Q: What is the target?

A: It is an alpha/beta hydrolase family protein from Actinomycetes. The site is mostly loops, with some helical residues.

Q: The target sequence is: MSSPATPVFLAGFGNSEPEHWQSRWYARTGNGVWVTHESWTSPVRDDWVADLEATLVGIAGPKFLVAHSLGCTLVAEWATEHRNPDITGAFLVAPPDVRGENFPTEAVGFDGSEDVRLPFPALLVASENDPYSSLERSRELAGRWGARLANVGRRGHINTASGLGDWEEGRSLLDESFTR

The starting 69-residue minibinder is: SRLEEVLARLLADPERREAWEEMSEETREAVREAIADVIEAQGEDYEEPDWPAVFSSVAYRAENGYPDY

Here is the predicted structure of the unmutated complex.
């Protein structure tokens, strides 16, 4: 068996506070890499794509993407112009509808994410009552990305306000979807 | 009710009770709605929700007008 993949964490607008499931997973994993940006509240697509690419190039061996919200959009934007054969898969939680009324106006240039098919296995995890994307829109996006879709019920934006703690349900979902 | 029980436990902390009493009516309603949503979502999930995190995150975002990201 090859070495386990390095988990690469992509947070959304405003980063993820320590109580966020993504932050808890990062702390528990011990060997994960957190993609950092100069600004979390004024996201510029080209800057964020460059940050992700630089991070990925610096990681040796297989890597697995764990993204939330705008971080999912970033994966797709990155994939419009970059490839990395060491990416083994992506766990894409609560991507926003980039055409929705609630998409942050501070996020500039994220307008190519719907027009790419991801070149690695991906699972889109959607919530029935996500204020940033309807389940219908998430299903359409999964189709465009070539991702599988998992509906986790009414979990809001699947963030700290969702009360998930360590989100063991989500970890099991990831393991079942990508482990063989 | 389960919502009243959760809120009572949260408000047993004097600091949280003081914050609650200083909140706008709109913020208190946002917190109640978030708790109700989490309770409804629990279903067969036996993990106890992180109620303090729900309370703090929702209140902060509602008072400051930040997106729920």
């Amino acid at each position: 068996m090859s070495s386990p993949a390095t988990p690469v964490f992509l947070a959304g607008f405003g980063n993820s506070e320590p109580e966020h499931w993504q932050s808890r997973w990062y702390a528990r994993t011990g060997n994960g890499v957190w993609v950092t940006h100069e600004s979390w509240t004024s996201p510029v697509r080209d800057d964020w794509v460059a940050d992700l690419e630089a991070t990925l190039v610096g990681i040796a061996g297989p890597k697995f993407l764990v993204a939330h919200s705008l971080g999912c959009t970033l994966v797709a934007e990155w994939a419009t112009e970059h490839r990395n054969p060491d990416i083994t898969g992506a766990f894409l939680v609560a991507p926003p509808d980039v055409r929705g009324e609630n998409f942050p106006t501070e996020a500039v240039g994220f307008d190519g994410s719907e027009d790419v098919r991801l070149p690695f296995p991906a699972l889109l995890v959607a919530s029935e009552n996500d204020p940033y994307s309807s389940l219908e829109r998430s299903r359409e996006l999964a189709g465009r990305w070539g991702a599988r879709l998992a509906n986790v019920g009414r979990r809001g934006h699947i963030n700290t306000a969702s009360g998930l703690g360590d989100w063991e349900e989500g970890r099991s979902l990831l393991d079942e979807s990508f482990t063989r | 009710s389960r919502l009243e029980e959760v809120l009572a436990r949260l408000l047993a902390d004097p600091e949280r009770r003081e914050a609650w009493e200083e909140m706008s009516e709109e913020t208190r309603e946002a917190v109640r709605e978030a708790i109700a949503d989490v309770i409804e979502a629990q279903g067969e999930d036996y993990e106890e929700p992180d109620w303090p995190a729900v309370f703090s995150s929702v209140a902060y975002r509602a008072e400051n007008g930040y997106p729920d990201y």

How do they meet?

A: All structures and outcomes here come from computational prediction, with no lab measurement. The binder's helix 3 lies against target R154, R155 and S162, and its helix 4 against target E17, E19, T160 and A161. Between these helices, binder D50 forms a salt bridge with target R24 and a backbone hydrogen bond with target G163. The binder's tail reaches target F13, P104, Y132 and N159. From here on, residues are the binder's unless marked as the target's.

Q: How would you classify S57Y+D68M: affinity-enhancing, affinity-reducing or neutral?

A: Strongly affinity-enhancing, by prediction, so it becomes the current lead. On helix 4, S57 touches only target T160, while the broad tyrosine ring covers target E17, T160 and A161. In the tail, M68 gives up aspartate's hydrogen bond to target Y132 but bonds to target N159 through the backbone. R61 loses its salt bridge to target E17. The wider packing may outweigh these losses, though neither change is isolated.

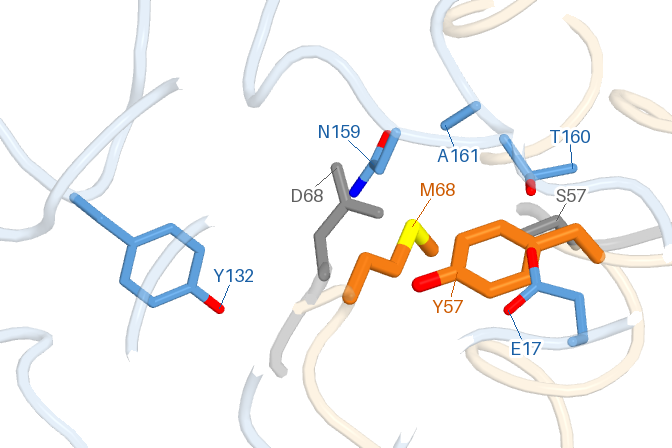
S57Y+D68M near target E17, Y132, N159, T160 and A161, with old side chains gray, new ones orange and target residues blue. In every panel, a dashed line is a polar contact in that particular model; the text counts only contacts that most of the models share.

Q: Is binding preserved in E47R+A53R?

A: No, predicted binding falls sharply. In the current lead, loop residue E47 rests against target E168, and A53 on helix 4 against target E19. Arginines might seem suited to those glutamates, but the candidate cannot be placed reliably, so no new contacts explain the loss.

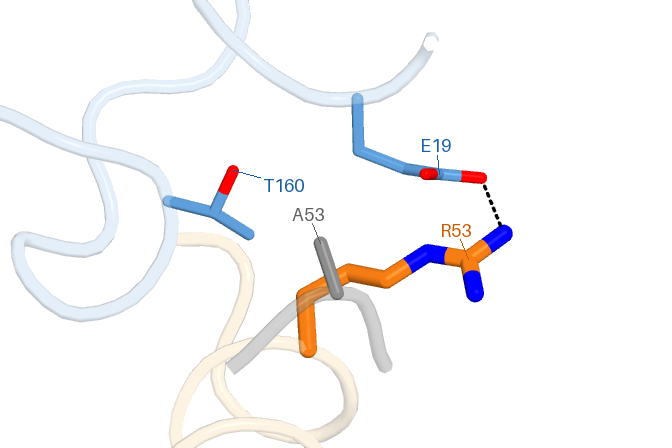
A53R with target E19 and T160.

Q: How does V38L+D50Y compare with the current lead?

A: It probably underperforms by a wide margin. V38 on helix 3 sits against target S162, and leucine needs more room. Tyrosine lacks the charge that pairs D50 with target R24. Either could matter, but the candidate's pose is uncertain.

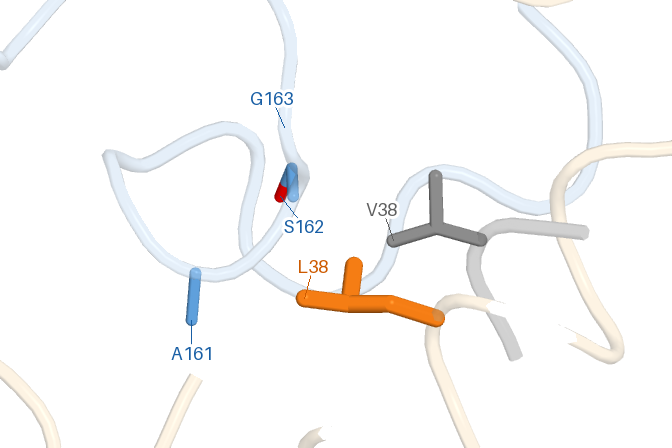
V38L beside target A161, S162 and G163.

Q: Which class does A41Q+V54S fall into?

A: Predicted to be strongly affinity-reducing. A41 on helix 3 grazes target R154 and R155, and V54 on helix 4 grazes target T160, A161 and G163. Both changes replace small nonpolar side chains with polar ones that may be costly to bury, though no dependable pose supports that guess.

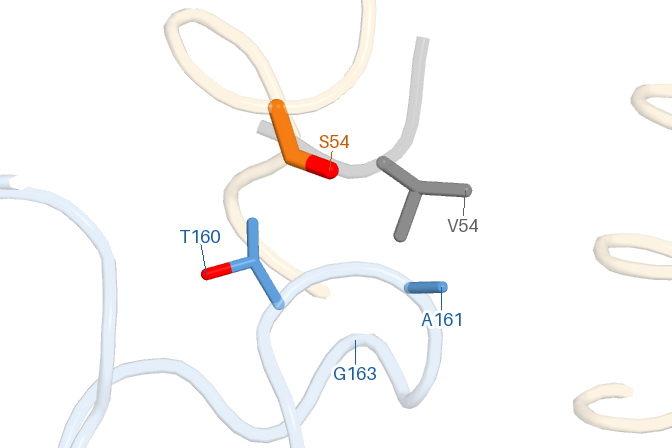
V54S, laid onto the earlier design's pose, with target T160, A161 and G163.

Q: Does binding hold up in D50L+Y69I?

A: No, it is predicted to be reduced. L50 keeps the backbone bond to target G163 and touches target E19 and G165, but loses the salt bridge. At the tail's end, I69 still meets target F13, P104 and Y132 and adds target H157, while losing Y69's backbone hydrogen bond to target N159. The added packing apparently does not repay the lost polar contacts.

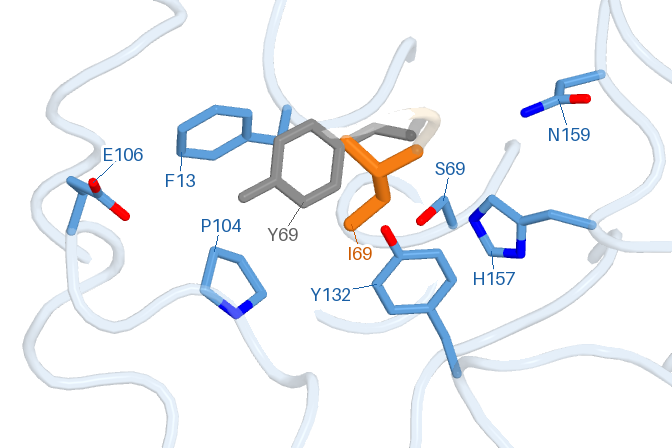
Y69I among target F13, P104, Y132, H157 and N159.

Q: Evaluate E40V+A41L against the current lead.

A: It probably does far worse. On helix 3, E40 brushes target R154, whereas valine makes no lasting contact. L41 settles against that same arginine. Removing a negative charge near target R154 and R155 may hurt, and E47 also loses its contact with target E168.

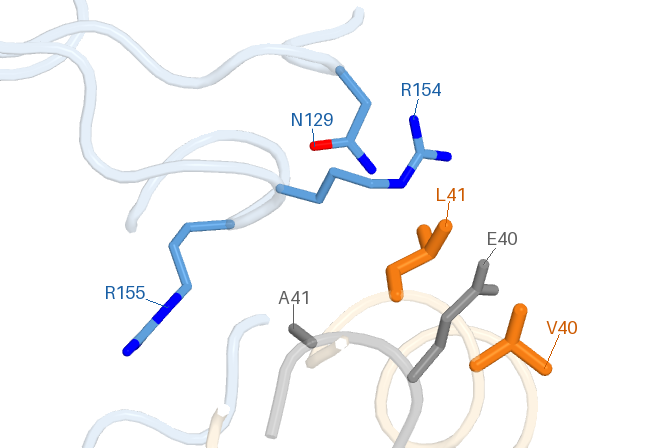
E40V+A41L near target N129, R154 and R155.

Q: Is A41Q+Y57H enhancing, reducing or neutral?

A: Reducing, with a large drop in computed affinity. Q41 lies against target R154. H57 keeps contact with target T160 and A161 and hydrogen-bonds to target E17, where tyrosine packs. M68 gains a backbone bond to target Y132, but V58 leaves target A161. Surface coverage may count for more here than extra hydrogen bonds.

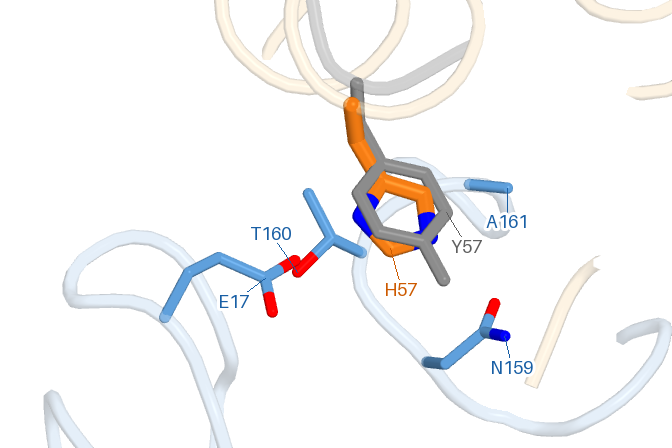
Y57H with target E17, N159, T160 and A161.

Q: Is binding preserved in Y46P+A62T?

A: Preserved and improved, according to the prediction, so both changes join the current lead. Loop residue Y46 leans on target R155 and E169, while proline has no stable contact. Position 62, on helix 4, has none before or after. The contacts do not explain the gain, although proline might usefully stiffen the loop.

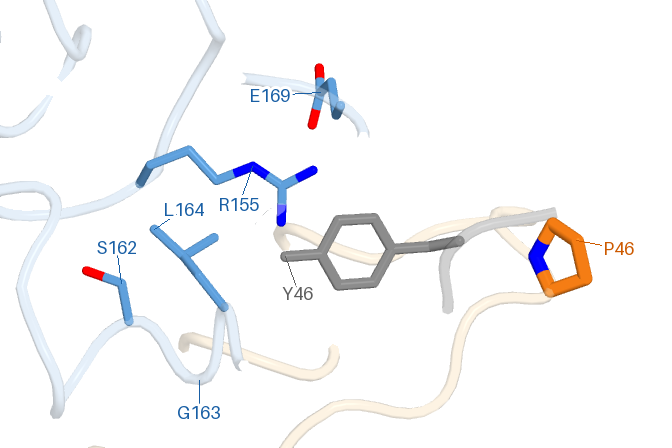
Y46P near target R155, S162, G163 and E169.

Q: How does A53L+V58W measure up?

A: It probably falls far short of the current lead. On helix 4, A53 touches target E19 and V58 touches target A161. With the larger side chains the binder shifts, putting L53 on target T160 and A161, and W58 on target P131 and G156. E33 gains a salt bridge to target R154 and D37 a hydrogen bond to target N129, but D50 loses both its links. This face seems to lack room for so much bulk.

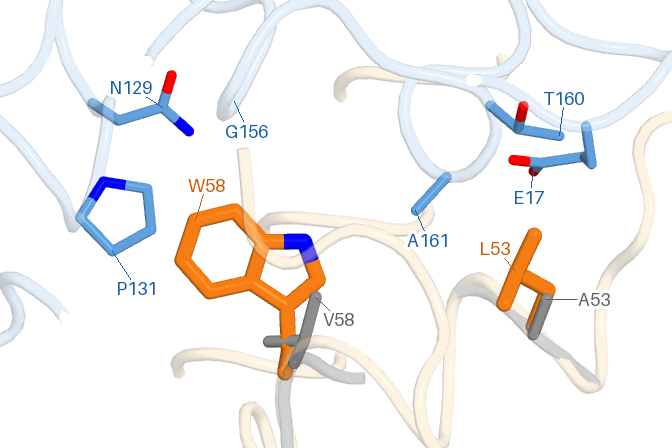
A53L+V58W, with the old binder laid onto the new pose, near target P131, G156, T160 and A161.

Q: How would you classify Q42N+R61H?

A: Neutral in predicted affinity, and the current lead stays. Position 42 on helix 3 only skims target R155 with either amide. On helix 4, R61 no longer has a steady target partner, and histidine finds none, so there is apparently little to lose.

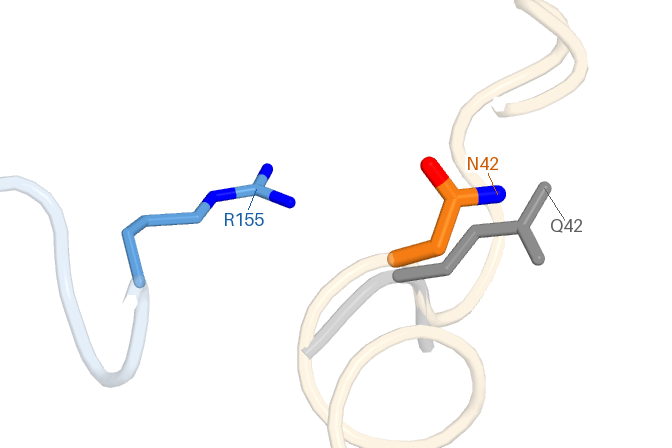
Q42N beside target R155.

Q: Does P49V+M68V preserve binding?

A: No, modelled binding is much reduced. V49 sits more firmly against target G163 than proline does, and V68 keeps the backbone bond to target N159. However, Y69 trades target F13 for target P131, and V58 loses target A161. A looser loop or a branched tail residue may unsettle the fit.

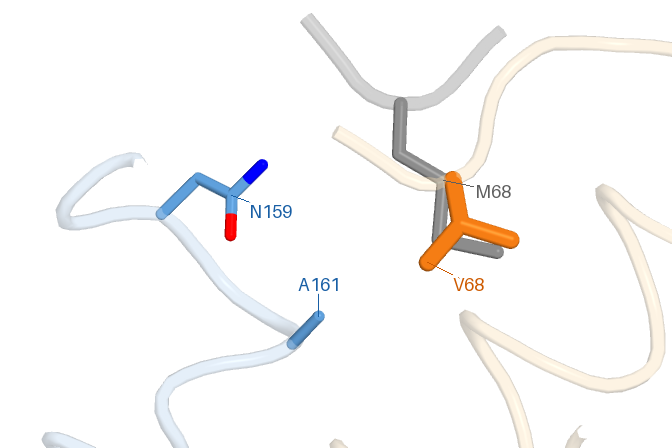
M68V with target N159 and A161.

Q: How does V54F+M68T compare with the current lead?

A: It probably underperforms badly. Phenylalanine may crowd target T160, A161 and G163, which V54 just reaches. Threonine puts a short, polar branch where M68 bonds to target N159. Without a trustworthy pose, the cause stays open.

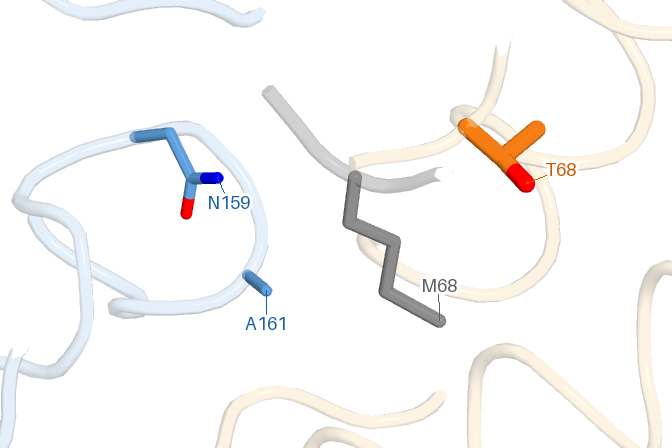
M68T near target N159 and A161.

Q: Which class fits M68I+Y69M?

A: Affinity-reducing, with a large predicted loss. Position 68's backbone bond moves from target N159 to target Y132. M69 keeps tyrosine's partners and adds target P96 and H157, while V54 and P67 also gain packing. These contacts do not readily explain the loss, though a flexible chain may replace an aromatic ring poorly.

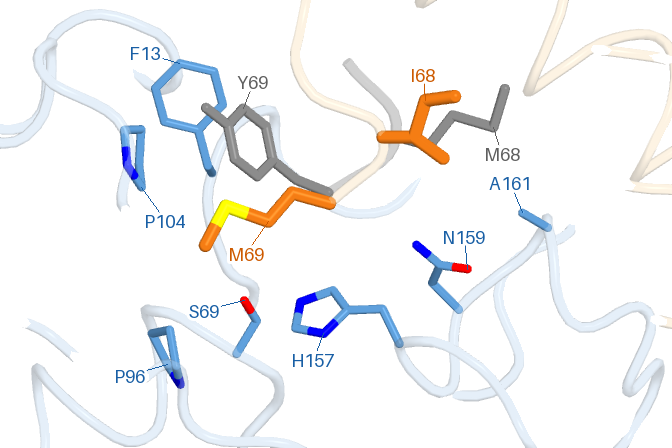
M68I+Y69M among target F13, P96, P104, H157 and N159.

Q: Is binding maintained in P49A+D50E?

A: No, it is expected to be far weaker. A49 loses proline's light touch on target G163. E50 keeps the salt bridge to target R24 and meets target G165, but the backbone bond to target G163 disappears. Keeping the charge does not appear sufficient in this loop.

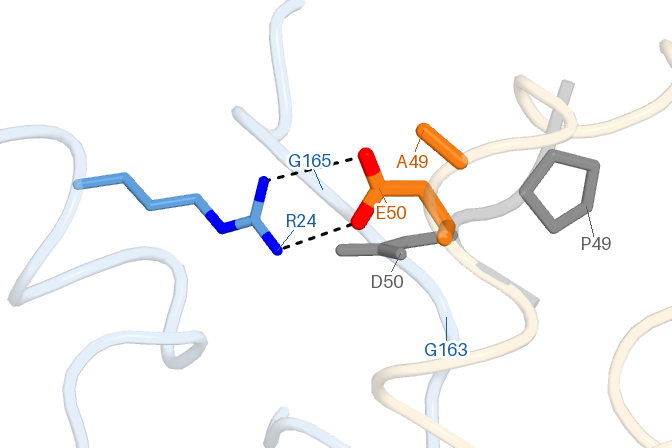
P49A+D50E with target R24, G163 and G165.

Q: Evaluate D50E+A53G against the current lead.

A: It probably performs much worse. Here E50 keeps both of aspartate's links and also lies against target R24 and G165. G53 only grazes target E19 and T160, and glycine may destabilize helix 4. Glutamate's extra length could also contribute, since both candidates carrying it decline.

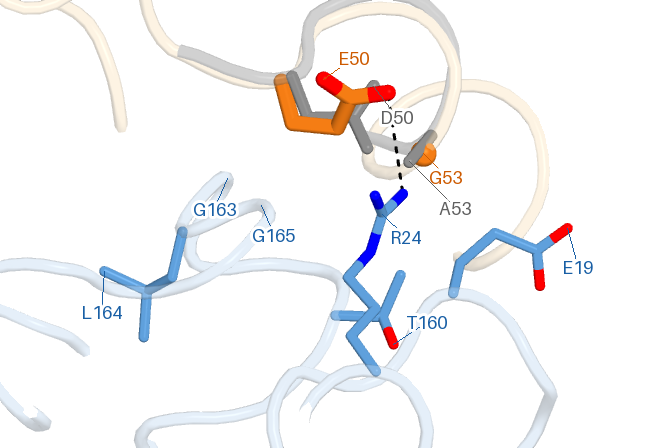
D50E+A53G near target E19, R24, T160, G163 and G165.

Q: Is P49V+Y57N enhancing, reducing or neutral?

A: Strongly affinity-reducing in the prediction. N57 hydrogen-bonds to target E17 and touches target T160, but misses target A161. V49 presses on target G163, while D50 loses its backbone bond there. New tail contacts, from P67 to target F13 and P104 and from M68 to target Y132, apparently cannot compensate.

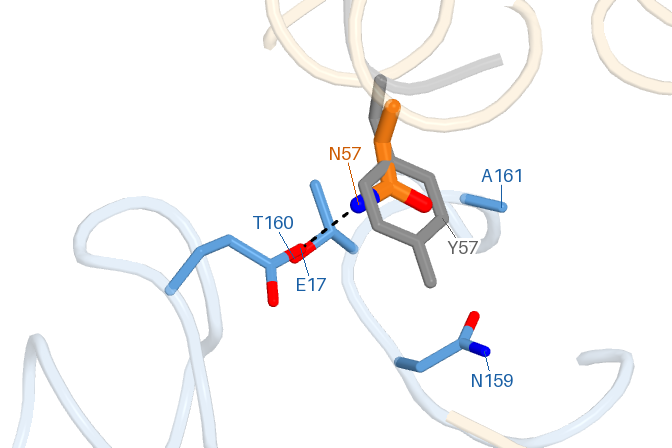
Y57N with target E17, N159, T160 and A161.

Q: Which design is best overall?

A: The one carrying Y46P+S57Y+A62T+D68M, predicted to bind far better than the start, with a confidently modelled interface. Its sequence is: SRLEEVLARLLADPERREAWEEMSEETREAVREAIADVIEAQGEDPEEPDWPAVFSYVAYRTENGYPMY

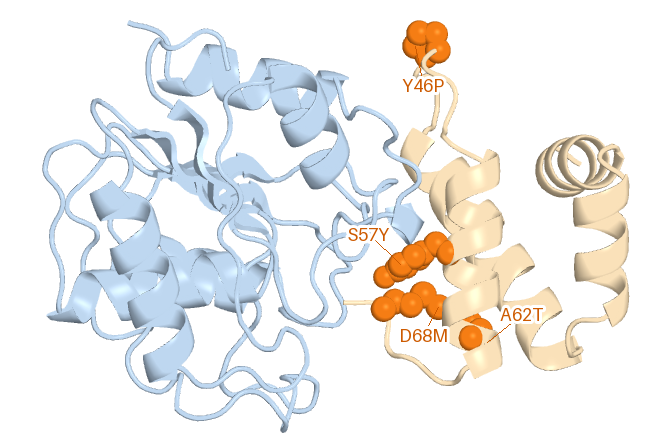
The final complex, with the target pale blue, the binder pale orange and the side chains of Y46P+S57Y+A62T+D68M as orange spheres.

Q: What does this target want from a binder?

A: The predictions favor three anchors, each inferred from paired changes. One is a short acid, D50, linked to target R24 and G163 and preceded by P49. Another is a broad aromatic, Y57, across target E17, T160 and A161, with compact nonpolar A53, V54 and V58 nearby. The third is the tail, with unbranched M68 backbone-bonded to target N159 and aromatic Y69 against target F13, P104 and Y132. V38, A41 and E47 add contacts with target S162, R155 and E168, respectively.

The predictions disfavor extra bulk around Y57, smaller polar residues in its place, valine, threonine or isoleucine at 68, and replacing P49 or D50, even when such candidates gain contacts.